The target was a bacterial anti-sigma factor antagonist.

Target sequence: MKKEPAPSNTRPRENRSNVVPLKGEIDLHVSPTVTAALNDVIDKKPERLVVDLSDVSYIDSAGLATLIQAMQKVEGYGGKFMLAGLQETVRSIFEISRLDQVFQIFPDADAALAG

Starting nanobody, numbered sequentially along the chain: QLQLVESGGGLVQAGGSLRLSCTASGRTFLMGWFRQGPGKEREFVASISESGGSTYYADSVKGRFTISRDNAKNTLYLQMNSLKSEDTAVYYCAKANVVVNDDVNLSESNVKVWGKGTRVTVSS

Modelled complex:
Amino acid sequence: MKKEPAPSNTRPRENRSNVVPLKGEIDLHVSPTVTAALNDVIDKKPERLVVDLSDVSYIDSAGLATLIQAMQKVEGYGGKFMLAGLQETVRSIFEISRLDQVFQIFPDADAALAG
Amino acid sequence: QLQLVESGGGLVQAGGSLRLSCTASGRTFLMGWFRQGPGKEREFVASISESGGSTYYADSVKGRFTISRDNAKNTLYLQMNSLKSEDTAVYYCAKANVVVNDDVNLSESNVKVWGKGTRVTVSS
Repeated sequence: MKKEPAPSNTRPRENRSNVVPLKGEIDLHVSPTVTAALNDVIDKKPERLVVDLSDVSYIDSAGLATLIQAMQKVEGYGGKFMLAGLQETVRSIFEISRLDQVFQIFPDADAALAG
Repeated sequence: QLQLVESGGGLVQAGGSLRLSCTASGRTFLMGWFRQGPGKEREFVASISESGGSTYYADSVKGRFTISRDNAKNTLYLQMNSLKSEDTAVYYCAKANVVVNDDVNLSESNVKVWGKGTRVTVSS
């Protein structure tokens, strides 16, 4: 059973962590769709935003730019932007681009929420 | 490269039934059916989430068509009942390019892969 952290003050936090699963291939064709969906979550200003990439099999430079822009917006209001669950081939793309040093990357969404 | 292959189209009498199948060669998430009637633009018919737990139908087919999937066989189905002459069309299987938050909205702009189509003709 997945255990959520209990609220320390017994009332809901106004801006909590949000996990956004992405699935498929992220390229130039779909970047506007991904941007719009991420912006809908970002507009709520969550304290932590985890993008779960465990079902993403491919990402190109347009997709990477979409994630960078989302990170910049979240960090701009003081939130934390995290990626989780990179498949090996996708992780290699991040490492070649040195974006593994730019993003906070976790093995899965549970680890990202704990960190 | 993902490929989608439709089958099951044919000639059927009005009021009859037909079941379309679409087999995918790779991983799929949000899937759906579109159709293009003679002289018409391609239109949405139905969509189904990866788990099969959420479905969405165009008003023109609601109550008559049922979308389903068998993930073990990588196969999408469209059961078409109470067929009408206006259902005559080429039916296309479609796979969404990306899915965010398990959305079931499938528009042509989010379709990555189209099948070749299977023809359904409903005669009076």

All structures, and every judgment that a substitution raised, lowered or preserved binding, were computed rather than measured.

The first variant was Asn97Ile + Val99Asp. Binder Asn97 had hydrogen-bonded to target Asp27 and touched Val30, while the backbones of Asn97 and Val99 paired with those of target Glu25 and Lys23. The predicted call was far worse, and the starting design remained the running best. No reliable pose emerged. The backbone pairing may have been disturbed, but neither substitution could be blamed alone.

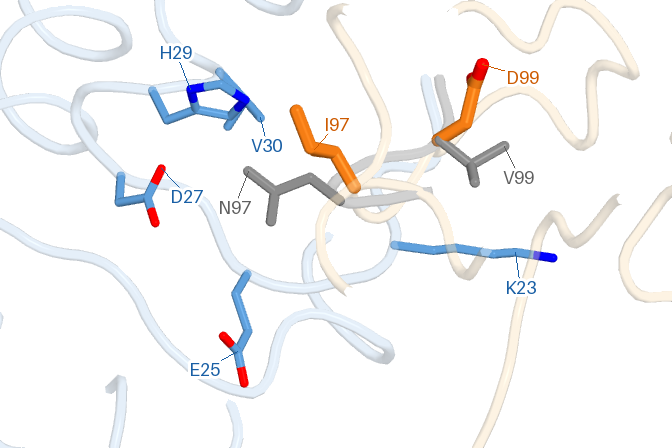
Asn97Ile + Val99Asp laid onto the earlier pose, with old side chains gray, new ones orange, and target Lys23, Glu25, Asp27, His29 and Val30 blue. Here and below, any dashes link polar atoms that lie close in one sampled model; the text goes by what most predictions agree on, which may be fewer bonds.

Glu50Asp shortened a binder side chain that formed a salt bridge with target Lys23. In the model, this variant looked like neither a better nor a worse binder than the running best, and it was not kept. Asp50 made the same bridge, probably because the flexible lysine could reach either acid.

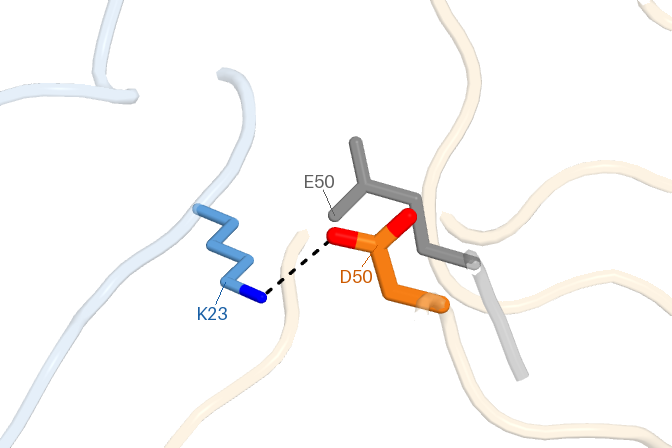
Glu50Asp beside target Lys23.

Asn97Phe put an aromatic ring on the binder residue that met target Glu25, Asp27 and Val30. It seemed not to matter for predicted binding, so Asn97 stayed. Phe97 retained the backbone bond to Glu25 and lay against Asp27, His29 and Val30. The added packing may have offset the lost hydrogen bond to Asp27.

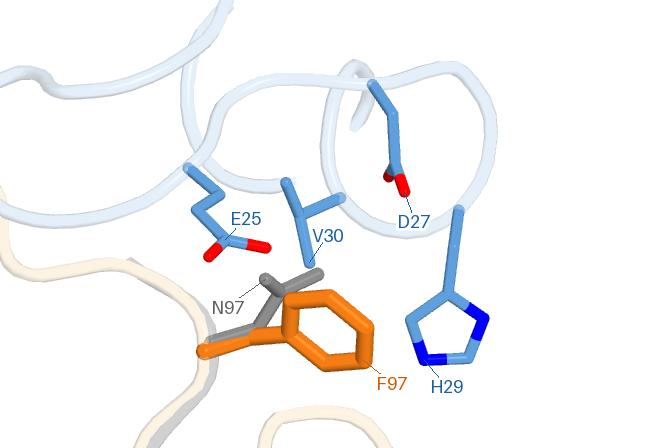
Asn97Phe with target Glu25, Asp27, His29 and Val30.

Asn101Asp added a negative charge where the binder's backbone hydrogen-bonded to that of target Pro21. The variant gave a predicted affinity loss. Its placement was uncertain, but a carboxylate was plausibly harder than a neutral amide to accommodate beside this nonpolar stretch of target strand.

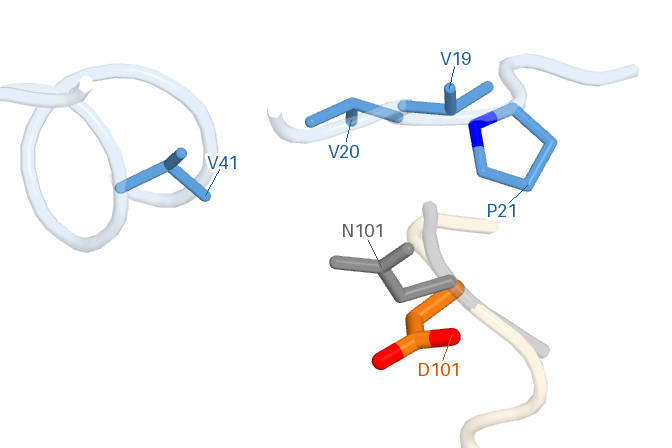
Asn101Asp laid onto the earlier pose, with target Val19, Val20, Pro21 and Val41.

Phe29Asp + Val98Trp changed two hydrophobic binder residues. Phe29 had rested on target Lys23 and Gly24, and Val98 on Val30 and Val34 in the target's helix. The modelled affinity trailed that of the running best by a wide margin. No trustworthy complex was obtained; losing the ring, crowding the helix or both could have been responsible.

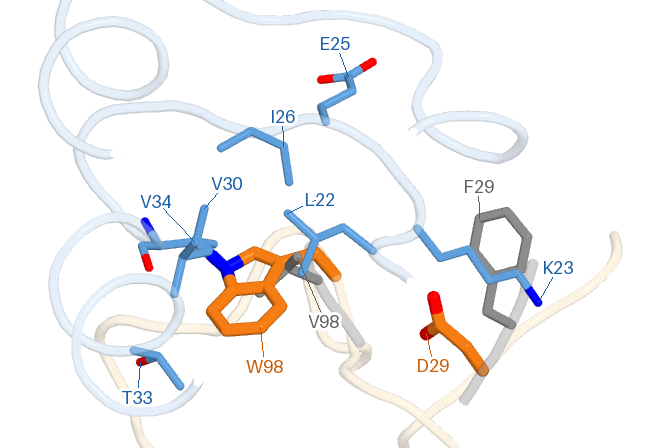
Phe29Asp + Val98Trp with target Leu22, Lys23, Glu25, Ile26, Val30, Thr33 and Val34.

Arg27Leu replaced the binder arginine that formed a salt bridge with target Asp55. Placed in the running best, it seemed strongly unfavorable to predicted binding. The new contacts could not be assigned, but leucine cannot form an ion pair, which suggested that the bridge was an important anchor.

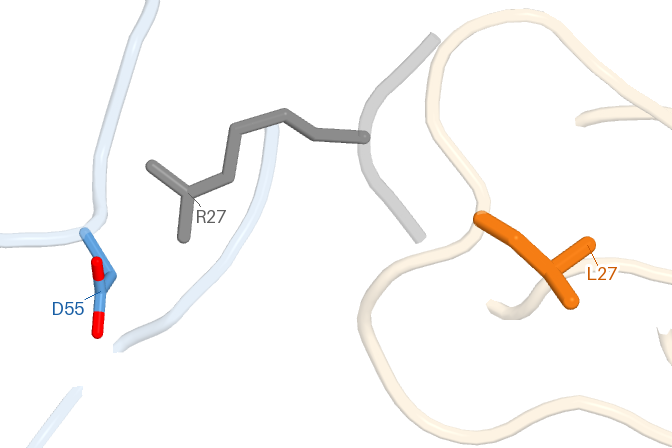
Arg27Leu laid onto the earlier pose, with target Asp55.

Val99Trp enlarged a binder residue whose contact was a backbone hydrogen bond with target Lys23. The computed call was far worse. The model settled on no clear pose. Valine, being β-branched, favors an extended backbone, and the bulky indole may have upset that geometry.

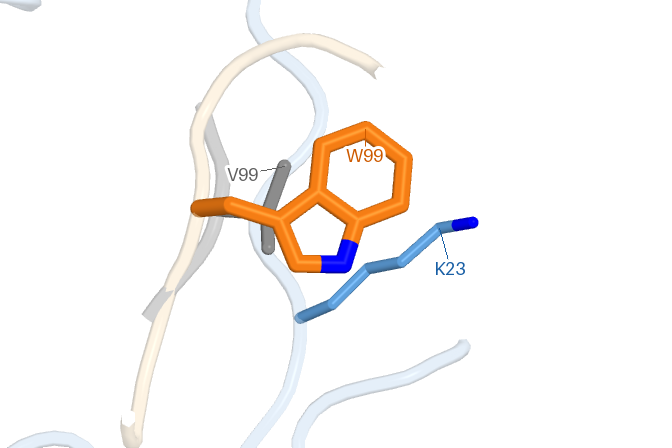
Val99Trp beside target Lys23.

Phe29Tyr added a hydroxyl to the binder ring lying on target Lys23 and Gly24. The variant looked, in prediction, like a worse binder than the running best. Without a dependable pose the cause was unclear, though the hydroxyl may have lacked room or a polar partner.

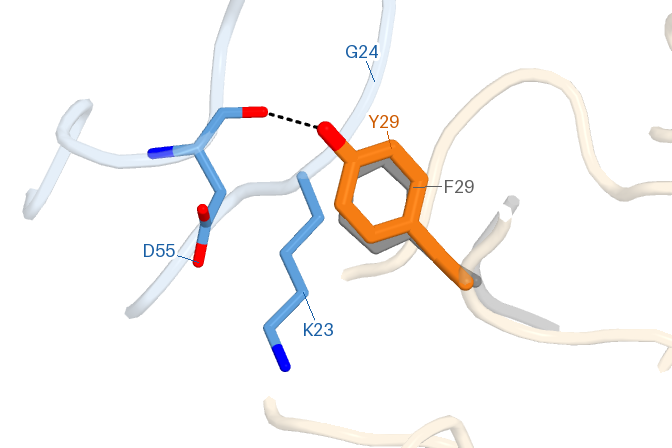
Phe29Tyr with target Lys23, Gly24 and Asp55.

Asn97Ser trimmed the binder residue that bonded to target Glu25 and Asp27 and touched Val30. It seemed to help predicted binding, and the variant became the running best. Ser97 kept only the backbone bond to Glu25, so the contacts did not explain the gain. With phenylalanine also tolerated, the asparagine's side-chain hydrogen bond appeared dispensable.

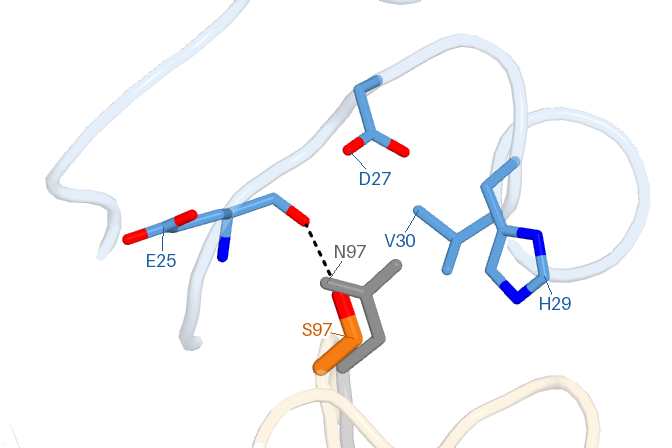
Asn97Ser with target Glu25, Asp27, His29 and Val30.

Val100Phe, made on the Ser97 design, enlarged a binder side chain nestled among target Leu22, Val34 and Ala37. It led to a large predicted affinity loss. The binder could not be placed with confidence. A rigid ring was probably too big for this hydrophobic site between strand and helix.

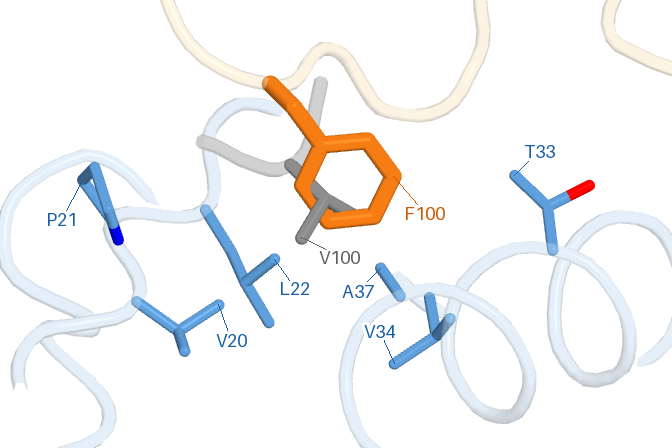
Val100Phe with target Val20, Pro21, Leu22, Thr33, Val34 and Ala37.

Ser109Val + Asn110Leu made two polar binder residues hydrophobic. Ser109 had made a backbone hydrogen bond to target His29, and Asn110 only grazed Val30. The expected affinity exceeded that of the running best, and both substitutions were carried forward. Val109 kept the bond and also packed against His29, Leu110 covered Val30 and Thr33, and binder Lys112 recovered a salt bridge with target Asp27 seen in the starting design. Burying more of the helix face likely helped, although neither substitution was tested alone.

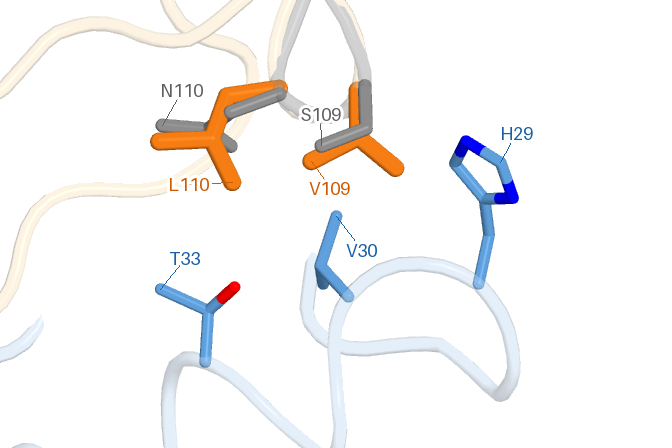
Ser109Val + Asn110Leu with target His29, Val30 and Thr33.

Ser97Asn restored the original binder residue where serine was paired, backbone to backbone, with target Glu25. In the running best, it seemed unfavorable to modelled binding, and Ser97 stayed. Asn97 made that same bond, now without its earlier contacts to Asp27 and Val30. Serine was thus preferred in both backgrounds, for reasons the contacts left open.

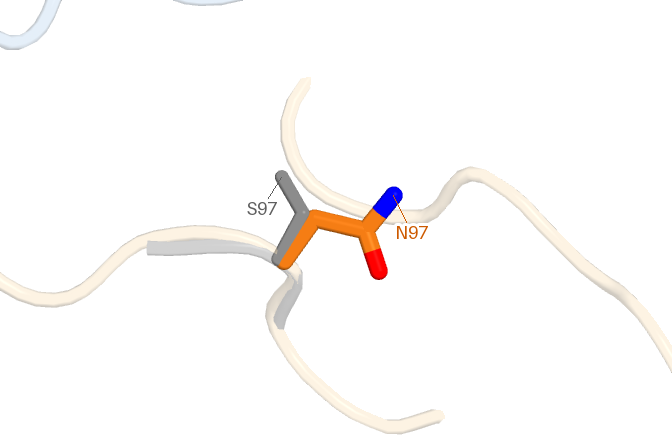
Ser97Asn, with the old binder laid onto the new pose.

Phe29Gly removed the binder ring that by then touched target Lys23, Gly24 and Asp55. The predicted call was far worse. No convincing pose remained. Glycine offers no side chain for packing and loosens the backbone, and either effect could have mattered.

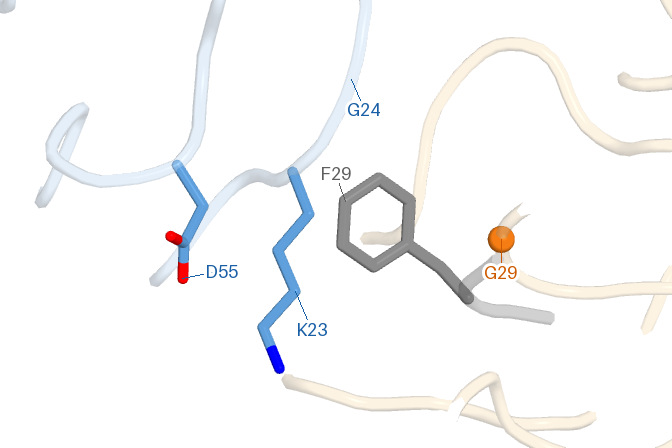
Phe29Gly with target Lys23, Gly24 and Asp55.

Val100Ile added one carbon to the binder side chain contacting target Leu22, Val34 and Ala37. The variant looked like a better binder than the running best in the model, and took its place. Ile100 held those contacts and also reached Thr33, while binder Glu50 lost its bridge to target Lys23 and binder Val98 no longer touched target Val34. Isoleucine probably filled the site more fully without the bulk of phenylalanine.

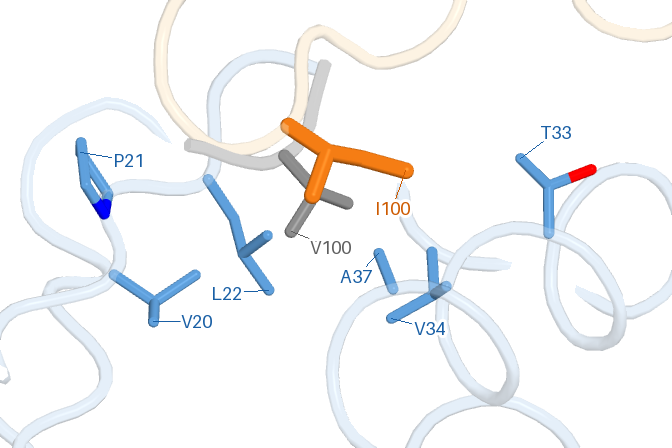
Val100Ile with target Val20, Pro21, Leu22, Thr33, Val34 and Ala37.

Ile100Arg put a long, charged side chain where the binder met target Leu22, Thr33, Val34 and Ala37. It seemed to hurt predicted binding badly. The pose was unresolved, but arginine was likely both too large and too polar for this site.

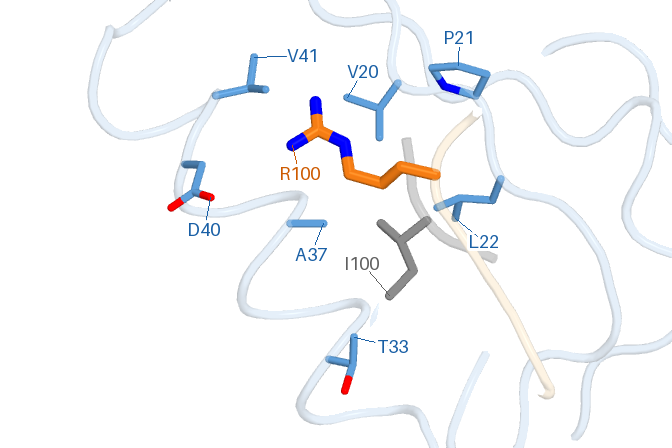
Ile100Arg with target Val20, Pro21, Leu22, Thr33, Ala37, Asp40 and Val41.

Phe29Tyr + Ile100Val altered the binder ring on target Lys23, Gly24 and Asp55 and shortened the residue against Leu22, Thr33, Val34 and Ala37. The result was a predicted affinity loss. Tyr29 no longer touched Asp55, and Val100 fell short of Thr33. Target Lys23 bridged to binder Glu50 instead of Asp102, and binder Val98 regained target Val34. Both substitutions may have contributed, since each matched the less favored residue of an earlier single comparison.

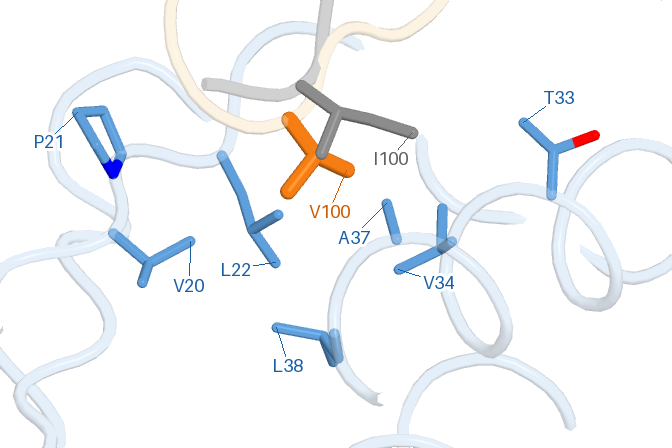
Ile100Val with target Val20, Pro21, Leu22, Thr33, Val34, Ala37 and Leu38.

Val99His placed an imidazole on the binder residue paired with the backbone of target Lys23. Its computed affinity fell far behind that of the running best. The backbone bond survived, but the salt bridges from binder Asp102 to target Lys23 and from binder Lys112 to target Asp27 were lost, and binder Arg27 came close to the like-charged Lys23. Binder Glu50 and Val98 gained contacts with target Lys23 and Ile26, respectively, apparently without compensating. As with tryptophan, a ring here may have displaced the surrounding interface.

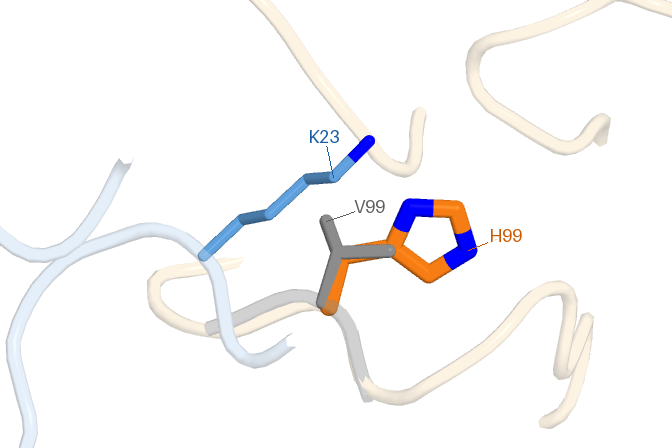
Val99His beside target Lys23.

The best design overall carried Asn97Ser + Val100Ile + Ser109Val + Asn110Leu. It had a confidently modelled interface and was predicted to bind far better than the start.

Its sequence: QLQLVESGGGLVQAGGSLRLSCTASGRTFLMGWFRQGPGKEREFVASISESGGSTYYADSVKGRFTISRDNAKNTLYLQMNSLKSEDTAVYYCAKASVVINDDVNLSEVLVKVWGKGTRVTVSS

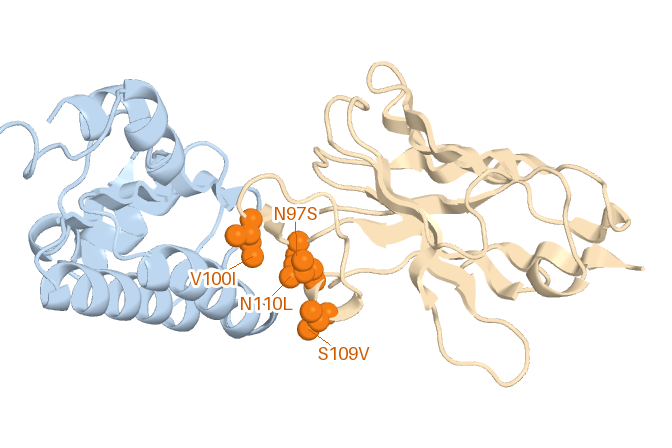
The whole final complex, with the target pale blue, the binder pale orange and the side chains that differ from the start as orange spheres.

The predictions favored a binder whose backbone at positions 97, 99 and 101 paired with target Glu25, Lys23 and Pro21. Along this segment they preferred small serine at 97, valine over ring-bearing residues at 99, and neutral asparagine over aspartate at 101. Position 100 called for a medium aliphatic side chain between target Leu22 and the helix, with isoleucine ahead of valine and both far ahead of phenylalanine or arginine. Binder Val98 and the Val109 and Leu110 pair gave hydrophobic cover to target His29, Val30 and Thr33.

Around that core, the predictions favored binder Arg27 opposite target Asp55 and a plain phenyl ring at 29, and penalized leucine at 27 and tyrosine or glycine at 29. The best design also kept salt bridges from binder Asp102 to target Lys23 and from binder Lys112 to target Glu25 and Asp27, though neither residue was varied. The bridge from binder Glu50 appeared dispensable.